Mutating a nanobody against flagellar FliJ

The site on the flagellar FliJ protein posed a problem of mixed chemistry. Its helices displayed acidic and basic side chains close to an uncharged patch of tyrosine, threonine, cysteine and alanine, so a binder had to cover that patch while accommodating the charges around it. All structures and binding outcomes here were computed predictions, not assay measurements.

Target sequence: MKYTQKQIDKFNRQKYITELEKISKNLFRMLRDENVCSQSFMVKFEELKKKFDTKEVVQLDSEYHQELKVYIERLYTQTCAVELFSDKALNDIRDAEMSNLNRLQKLKNATSYKKDKHKSKHKHEDWG

Starting nanobody: EVQLVESGGGLVQPGGSLRLSCAASGRTSSRLVAGWFRQAPGQEREFVALILWNTGFTDYSDSAKGRFTISRDNAKNTVYLQMNSLKPEDTGVYFCAARSYSRGFKNYWGQGTQVTVSS

Predicted complex (target, then binder):
Amino acid sequence: MKYTQKQIDKFNRQKYITELEKISKNLFRMLRDENVCSQSFMVKFEELKKKFDTKEVVQLDSEYHQELKVYIERLYTQTCAVELFSDKALNDIRDAEMSNLNRLQKLKNATSYKKDKHKSKHKHEDWG
Amino acid sequence: EVQLVESGGGLVQPGGSLRLSCAASGRTSSRLVAGWFRQAPGQEREFVALILWNTGFTDYSDSAKGRFTISRDNAKNTVYLQMNSLKPEDTGVYFCAARSYSRGFKNYWGQGTQVTVSS
């Protein structure tokens, strides 16, 4: 089996998208869960962000994935935009972001459907 | 350990411009975000602008949007804040802040540089 640069780039893109969707799902869950306090939110967000930032940046085809990336970056900047990230700051984000979460869900349904169906669930021996 | 040194503050007339600089030294290889806060007397420090180091993504406060531009120079480990169309309400001490890849919310802070906008 031969792996071209094009095939390697495709694998790397899929790995990046997988991590992007993972951090997004975790963030959305924490924003909707009123029992998550600012300390727990930031501990988890920084863990996820650190892992996500280790991935090589790739070209994103989907408007949904482009918007997810922007949203994650913007959300992180909001946690940095205060001297102390408090429960009030987290609740302000929750209040402001609910319509964005709904918009992103609609965009997911409209634009990423084919990508989810095309993604293989089986292991590839050359995936490492 | 990161040390931050601000420069570029001063006195300027309304409508004028200033460019602030923030030079970082020490362990700069793990920088995650850098930015600017400002503080008027009797007020808490308020956010002005930030830049994410890896991607160059920027964000601004409502009062800064359209007038201020944050940028970086990786070779010099320096972050800039170009401030245009300055108003008296922009008066205050401007602090450089940075955060590294570590657990928690703690910023490194510079000593601040005074910006005064008055006629």
């Amino acid at each position: 089996m031969k792996y071209t640069q094009k095939q390697i780039d495709k694998f790397n893109r899929q790995k990046y998208i997988t991590e992007l969707e993972k951090i997004s799902k975790n963030l959305f869950r924490m924003l909707r869960d009123e029992n998550v306090c600012s300390q727990s939110f930031m501990v988890k967000f920084e863990e996820l962000k650190k892992k996500f930032d280790t991935k090589e940046v790739v070209q994103l085809d989907s408007e949904y994935h482009q918007e997810l990336k922007v949203y994650i970056e913007r959300l992180y900047t909001q946690t940095c935009a205060v001297e102390l990230f408090s429960d009030k700051a987290l609740n302000d984000i929750r209040d402001a972001e609910m319509s964005n979460l709904n918009r992103l869900q609609k965009l997911k349904n409209a634009t990423s459907y084919k990508k989810d169906k095309h993604k293989s669930k089986h292991k590839h021996e050359d995936w490492g | 350990e990161v040390q931050l040194v601000e420069s570029g503050g001063g006195l300027v007339q309304p409508g004028g411009s200033l460019r602030l600089s923030c030079a970082a030294s020490g362990r700069t290889s793990s920088r995650l975000v850098a930015g600017w806060f400002r503080q008027a007397p009797g007020q808490e420090r308020e956010f002005v602008a930030l830049i994410l180091w890896n991607t160059g993504f920027t964000d601004y406060s409502d009062s800064a949007k359209g007038r201020f531009t944050i940028s970086r120079d990786n070779a010099k480990n320096t972050v800039y804040l170009q401030m245009n169309s300055l108003k008296p309400e922009d008066t205050g001490v401007y602090f450089c802040a940075a955060r590294s890849y570590s657990r928690g919310f703690k910023n490194y802070w510079g000593q601040g540089t005074q910006v005064t906008v008055s006629s």

Numbering is sequential along each chain, without an antibody scheme. Initially, the binder's CDR2 residues L50, L52 and F57 covered the target around T77, CDR3 reached target E46, K50 and D53, and the framework met target A81 to E83. Each step was compared with the best design so far, the current lead.

The first step combined T55S in CDR2 with S102I in CDR3, and the binder plausibly bound about the same, by prediction. Without threonine's methyl group, position 55 only grazed target E73, while position 102 made no lasting contact before or after. Neither mutation was kept.

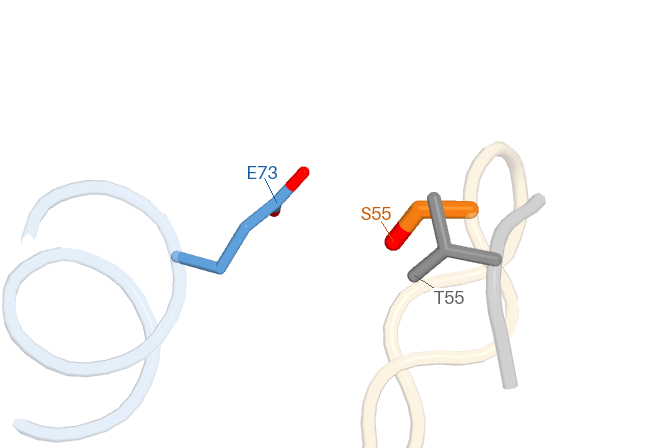
T55S beside target E73, with the old side chain gray, the new one orange and target residues blue. Each close-up shows one of several predicted models, with close polar atoms joined by dashes; the description keeps to bonds found in a majority of the models.

L50S, in CDR2, seemed to disfavor the modelled complex. Leucine had rested against target T77 and C80, and with serine no reliable binding arrangement emerged. Removing that nonpolar cover was a possible cause.

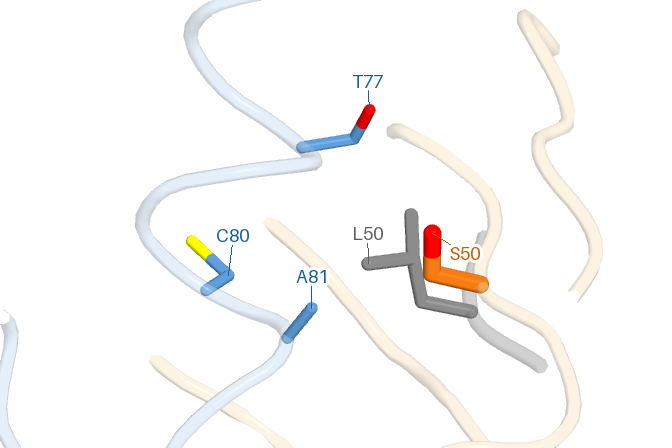
L50S with target T77, C80 and A81.

N107Y, in CDR3, was predicted to make the binder bind better. Asparagine had made no steady contact, whereas the longer tyrosine hydrogen-bonded to the backbone of target C80. This apparently outweighed the lost contact between binder F37 and target A81, and the variant became the current lead.

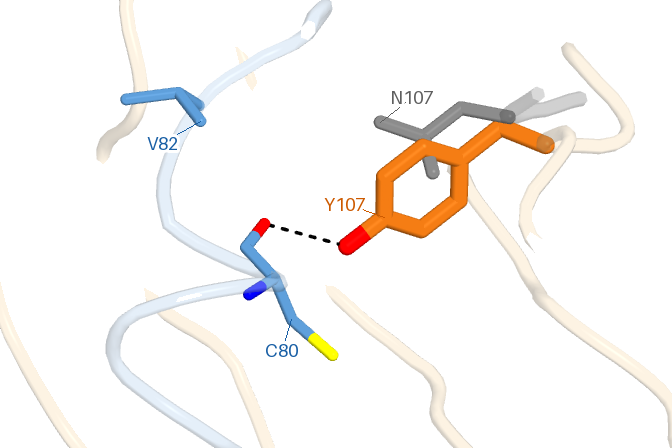
N107Y with target C80 and V82.

With Y107W, predicted binding held steady. Tryptophan lay against target C80 instead of hydrogen-bonding to its backbone, and binder V33 lost touch with C80. Packing by a large ring could evidently substitute for the bond, but Y107 stayed.

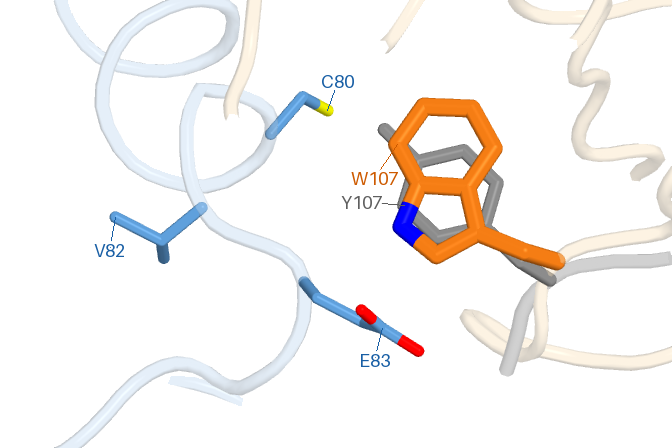
Y107W with target C80, V82 and E83.

With F57Y and Y101K in place, the binder was expected to bind far worse. F57 had lain across target E73, R74 and T77, while Y101, in CDR3, had packed on target K50 and D53 and hydrogen-bonded to D53. The variant could not be placed confidently, so the effects of the added hydroxyl and the new charge remained unresolved.

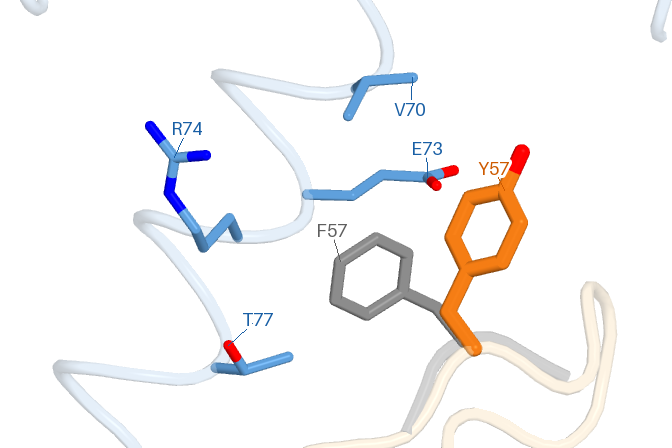
F57Y overlaid on the earlier design's pose, with target V70, E73, R74 and T77.

V33I in CDR1 and R99L in CDR3 together seemed to strongly disfavor the computed complex. V33 had touched target Y76 and C80, and R99 had contacted C80 and formed a salt bridge with target E46. No dependable pose remained. Leucine could not supply that salt bridge, though crowding by isoleucine may also have mattered.

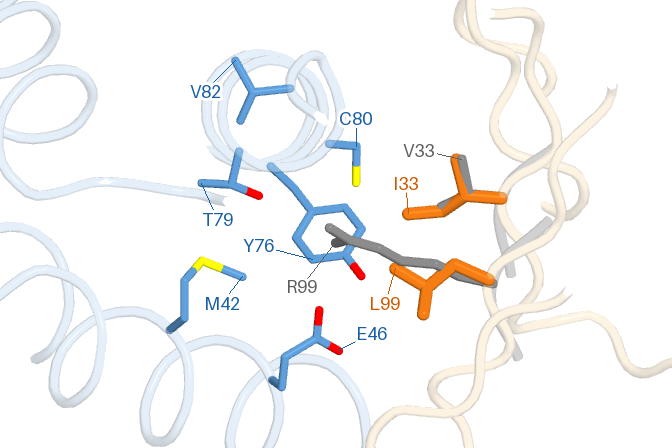
R99L and V33I overlaid on the earlier design's pose, with target residues including E46, Y76 and C80.

L50K with Y107D made predicted binding far worse and left the pose uncertain. L50 had covered target T77, C80 and A81, and Y107 had bonded to the C80 backbone. Both mutations brought charges to an uncharged patch, where shedding their water would probably be costly.

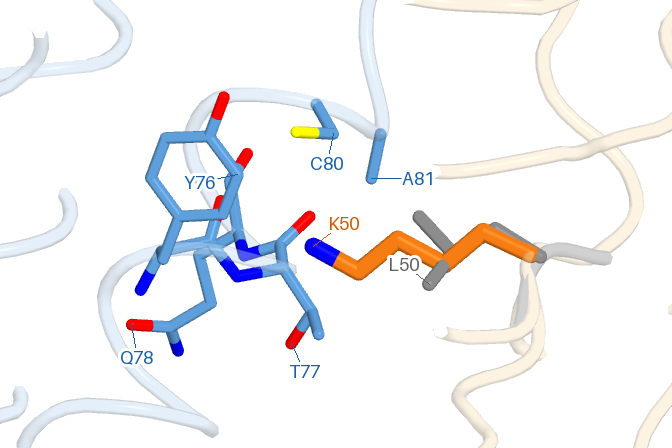
L50K overlaid on the earlier design's pose, with target residues including T77, C80 and A81.

For L32M, in CDR1, computed binding was essentially unchanged. The flexible methionine kept leucine's contact with target Y76 and also reached K49, while binder F37 lost contact with target E83. L32 was retained.

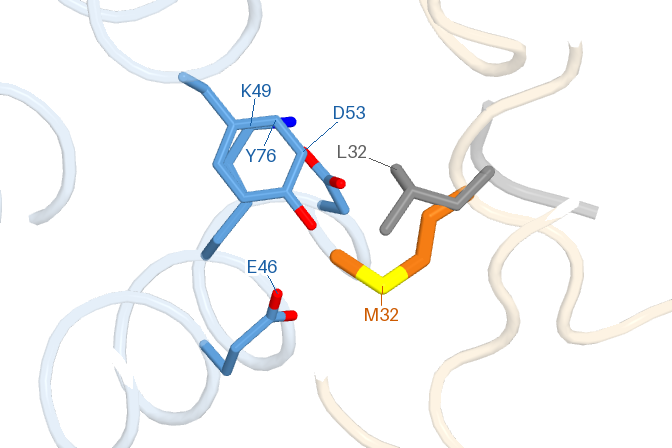
L32M with target E46, K49, D53 and Y76.

With F57W, the binder was predicted to bind far worse, and no trustworthy pose was found. Phenylalanine had fitted against target E73, R74 and T77, and the larger indole may have been too bulky for that spot.

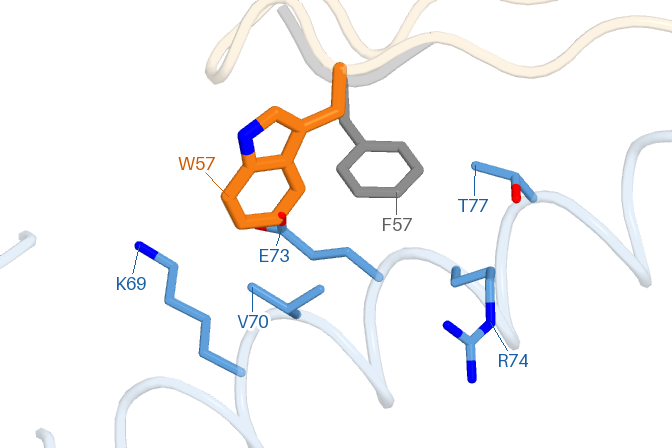
F57W overlaid on the earlier design's pose, with target residues including E73, R74 and T77.

L32R paired with L50S appeared to disfavor the predicted complex. Arginine gave up target Y76 for a salt bridge with E46, and serine kept only a glancing contact with C80. Binder L52 and F57 also lost contacts, and Y101 lost its hydrogen bond to target D53. The new salt bridge apparently did not compensate.

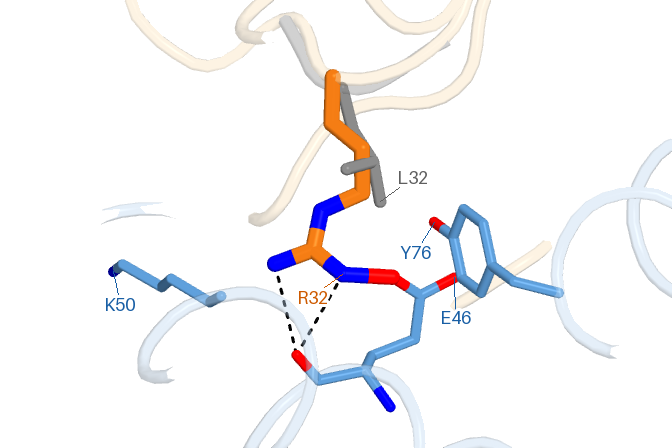
L32R near target E46, K50 and Y76, with the old binder overlaid on the new pose.

Y101N was expected to make the binder bind worse. The short asparagine held none of tyrosine's contacts with target K50 and D53, and binder L32 slipped off target Y76. This suggested that the ring's reach and surface mattered.

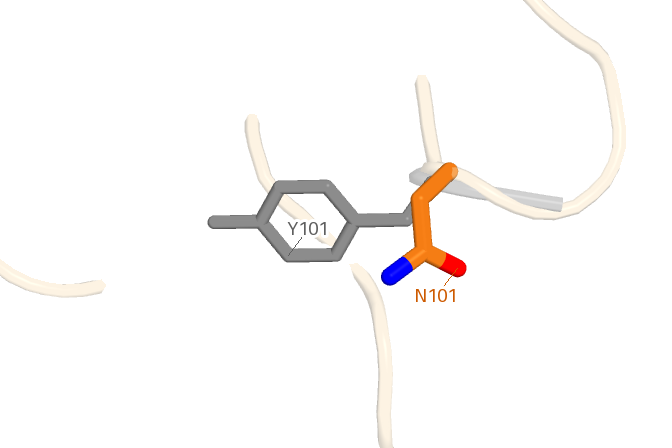
Y101N, with the old binder overlaid on the new pose and no target residue close enough to draw.

For Y101F with G104E, modelled binding stayed about level. Phenylalanine, lacking the hydroxyl, left target K50 and D53 for E46, and position 104 lost its faint contact with E46. Binder R31 formed a salt bridge with target D53, perhaps compensating, although it also approached the like-charged K49. The current lead stood.

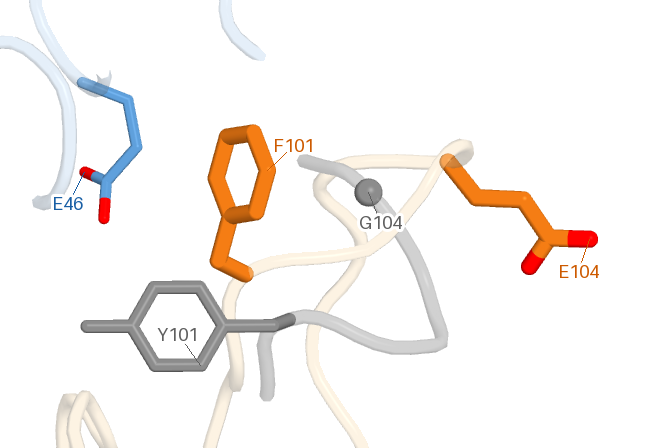
Y101F and G104E near target E46, with the old binder overlaid on the new pose.

With L50S and T55S together, predicted binding was better. S55 hydrogen-bonded to target E73, which threonine had only brushed. S50 gave up leucine's packing on target T77, C80 and A81, and binder D59 lost its hydrogen bond to T77. The new bond may have helped, but neither mutation had been part of a gain before, so the benefit seemed to depend on context. Both joined the current lead.

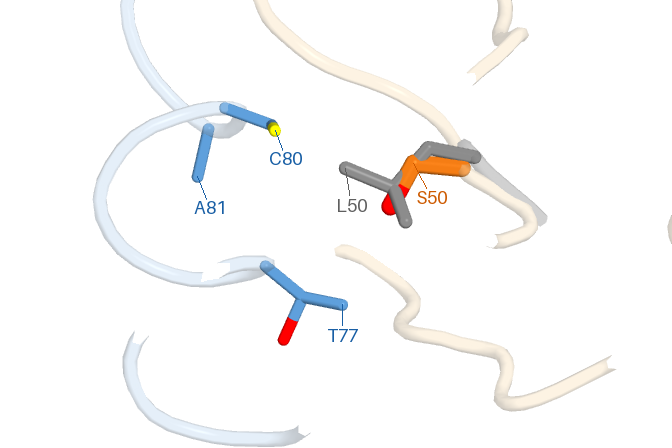
L50S with target T77, C80 and A81.

N54S in CDR2 with Y101D seemed to strongly disfavor the modelled complex, leaving no convincing pose. N54 had only skimmed target D53, whereas Y101 had packed against it and hydrogen-bonded to it. Aspartate removed the ring and could have repelled D53, though its effect was not isolated.

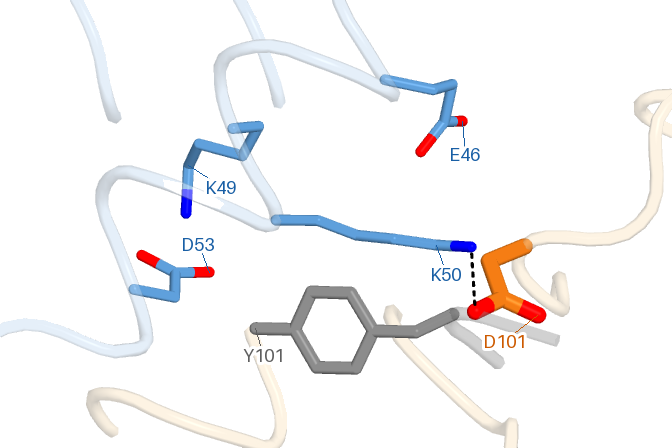
Y101D with target E46, K49, K50 and D53.

R103G and K106S, both in CDR3, were predicted to make the binder bind better. Neither position held a steady target contact before or after, so the effect was presumably indirect. Binder G104 regained a backbone hydrogen bond to target E46, and L32 reached target K49. Greater loop freedom or reduced positive charge might have been responsible, and the pair was carried forward.

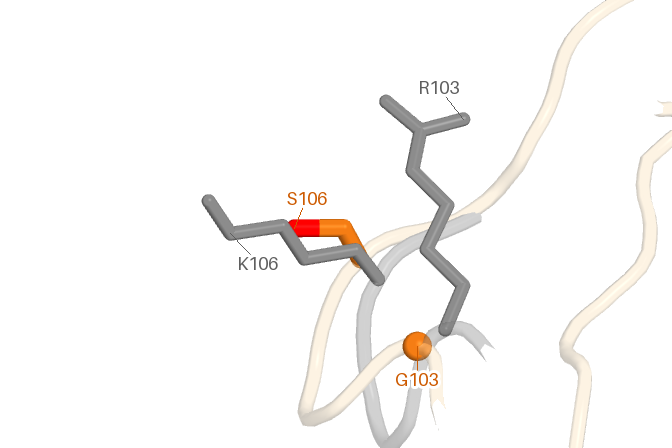
R103G and K106S, with no target residue close enough to draw.

With L32Y and the CDR2 mutation W53L, computed binding deteriorated. Tyrosine replaced leucine's contacts at target K49 and Y76 with packing and hydrogen bonds at E46 and Y76, while position 53 stayed out of contact. Binder F105 and Y107 gained packing, but G104 lost its bond to E46 and Y101 its packing on target D53. The contacts alone did not explain the decline.

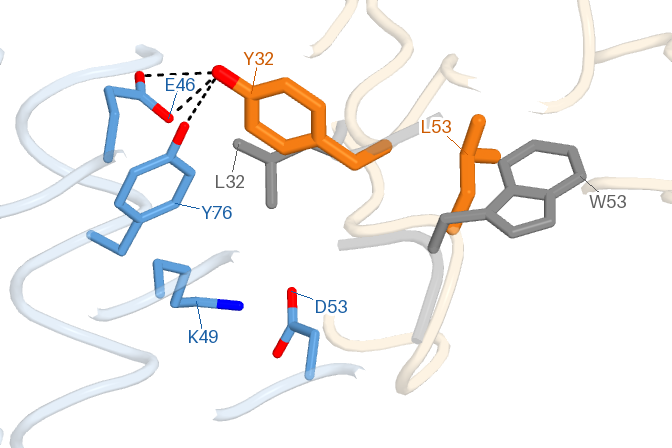
L32Y and W53L with target E46, K49, D53 and Y76.

With S50R and Y101F, the binder was expected to bind far worse and had no credible pose. A long, charged arginine replaced a serine that had just grazed target T77 and C80, while phenylalanine removed the hydroxyl that could bond to target D53. Y101F had been tolerated in another combination, which cast suspicion on arginine without proving it responsible.

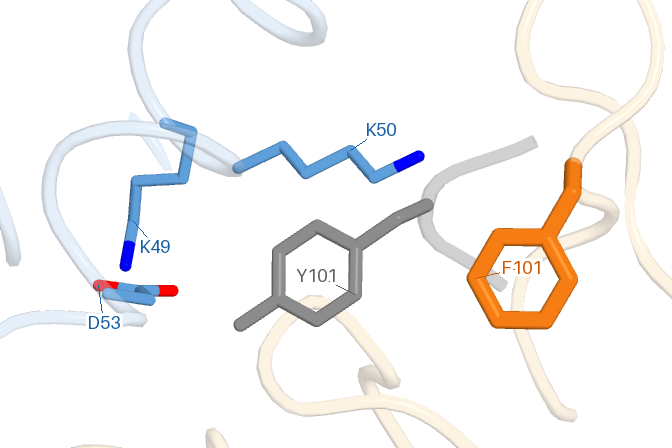
Y101F overlaid on the earlier design's pose, with target K49, K50 and D53.

The best design carried L50S, T55S, R103G, K106S and N107Y. It was predicted to bind far better than the starting nanobody, with moderate confidence in its modelled interface.

Final nanobody: EVQLVESGGGLVQPGGSLRLSCAASGRTSSRLVAGWFRQAPGQEREFVASILWNSGFTDYSDSAKGRFTISRDNAKNTVYLQMNSLKPEDTGVYFCAARSYSGGFSYYWGQGTQVTVSS

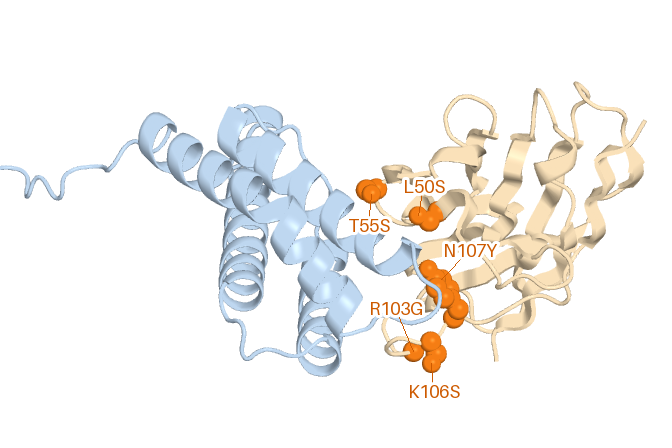
The whole final complex, with the target pale blue, the binder pale orange and side chains that differ from the start as orange spheres.

Overall, the predictions favored uncharged cover over target Y76 to A81, supplied by binder L32, V33, F47, L52 and F57, with a large aromatic at 107 reaching C80. They favored polar partners around that cover: binder S55 for target E73, R45 for E83, the G104 backbone for E46, and R99, which ended up hydrogen-bonding to target Y76 and T79. Position 101 preferred an aromatic ring, with tyrosine able to bond to target D53, and the best design had small, neutral residues at 103 and 106.

The predictions argued against tryptophan at binder position 57 and asparagine at 101 and, less directly because the mutations came in pairs, against charges at 50, 101 or 107 and the loss of R99. Serine at 50 was favored only alongside S55 and Y107, so it was best judged together with the surrounding sequence.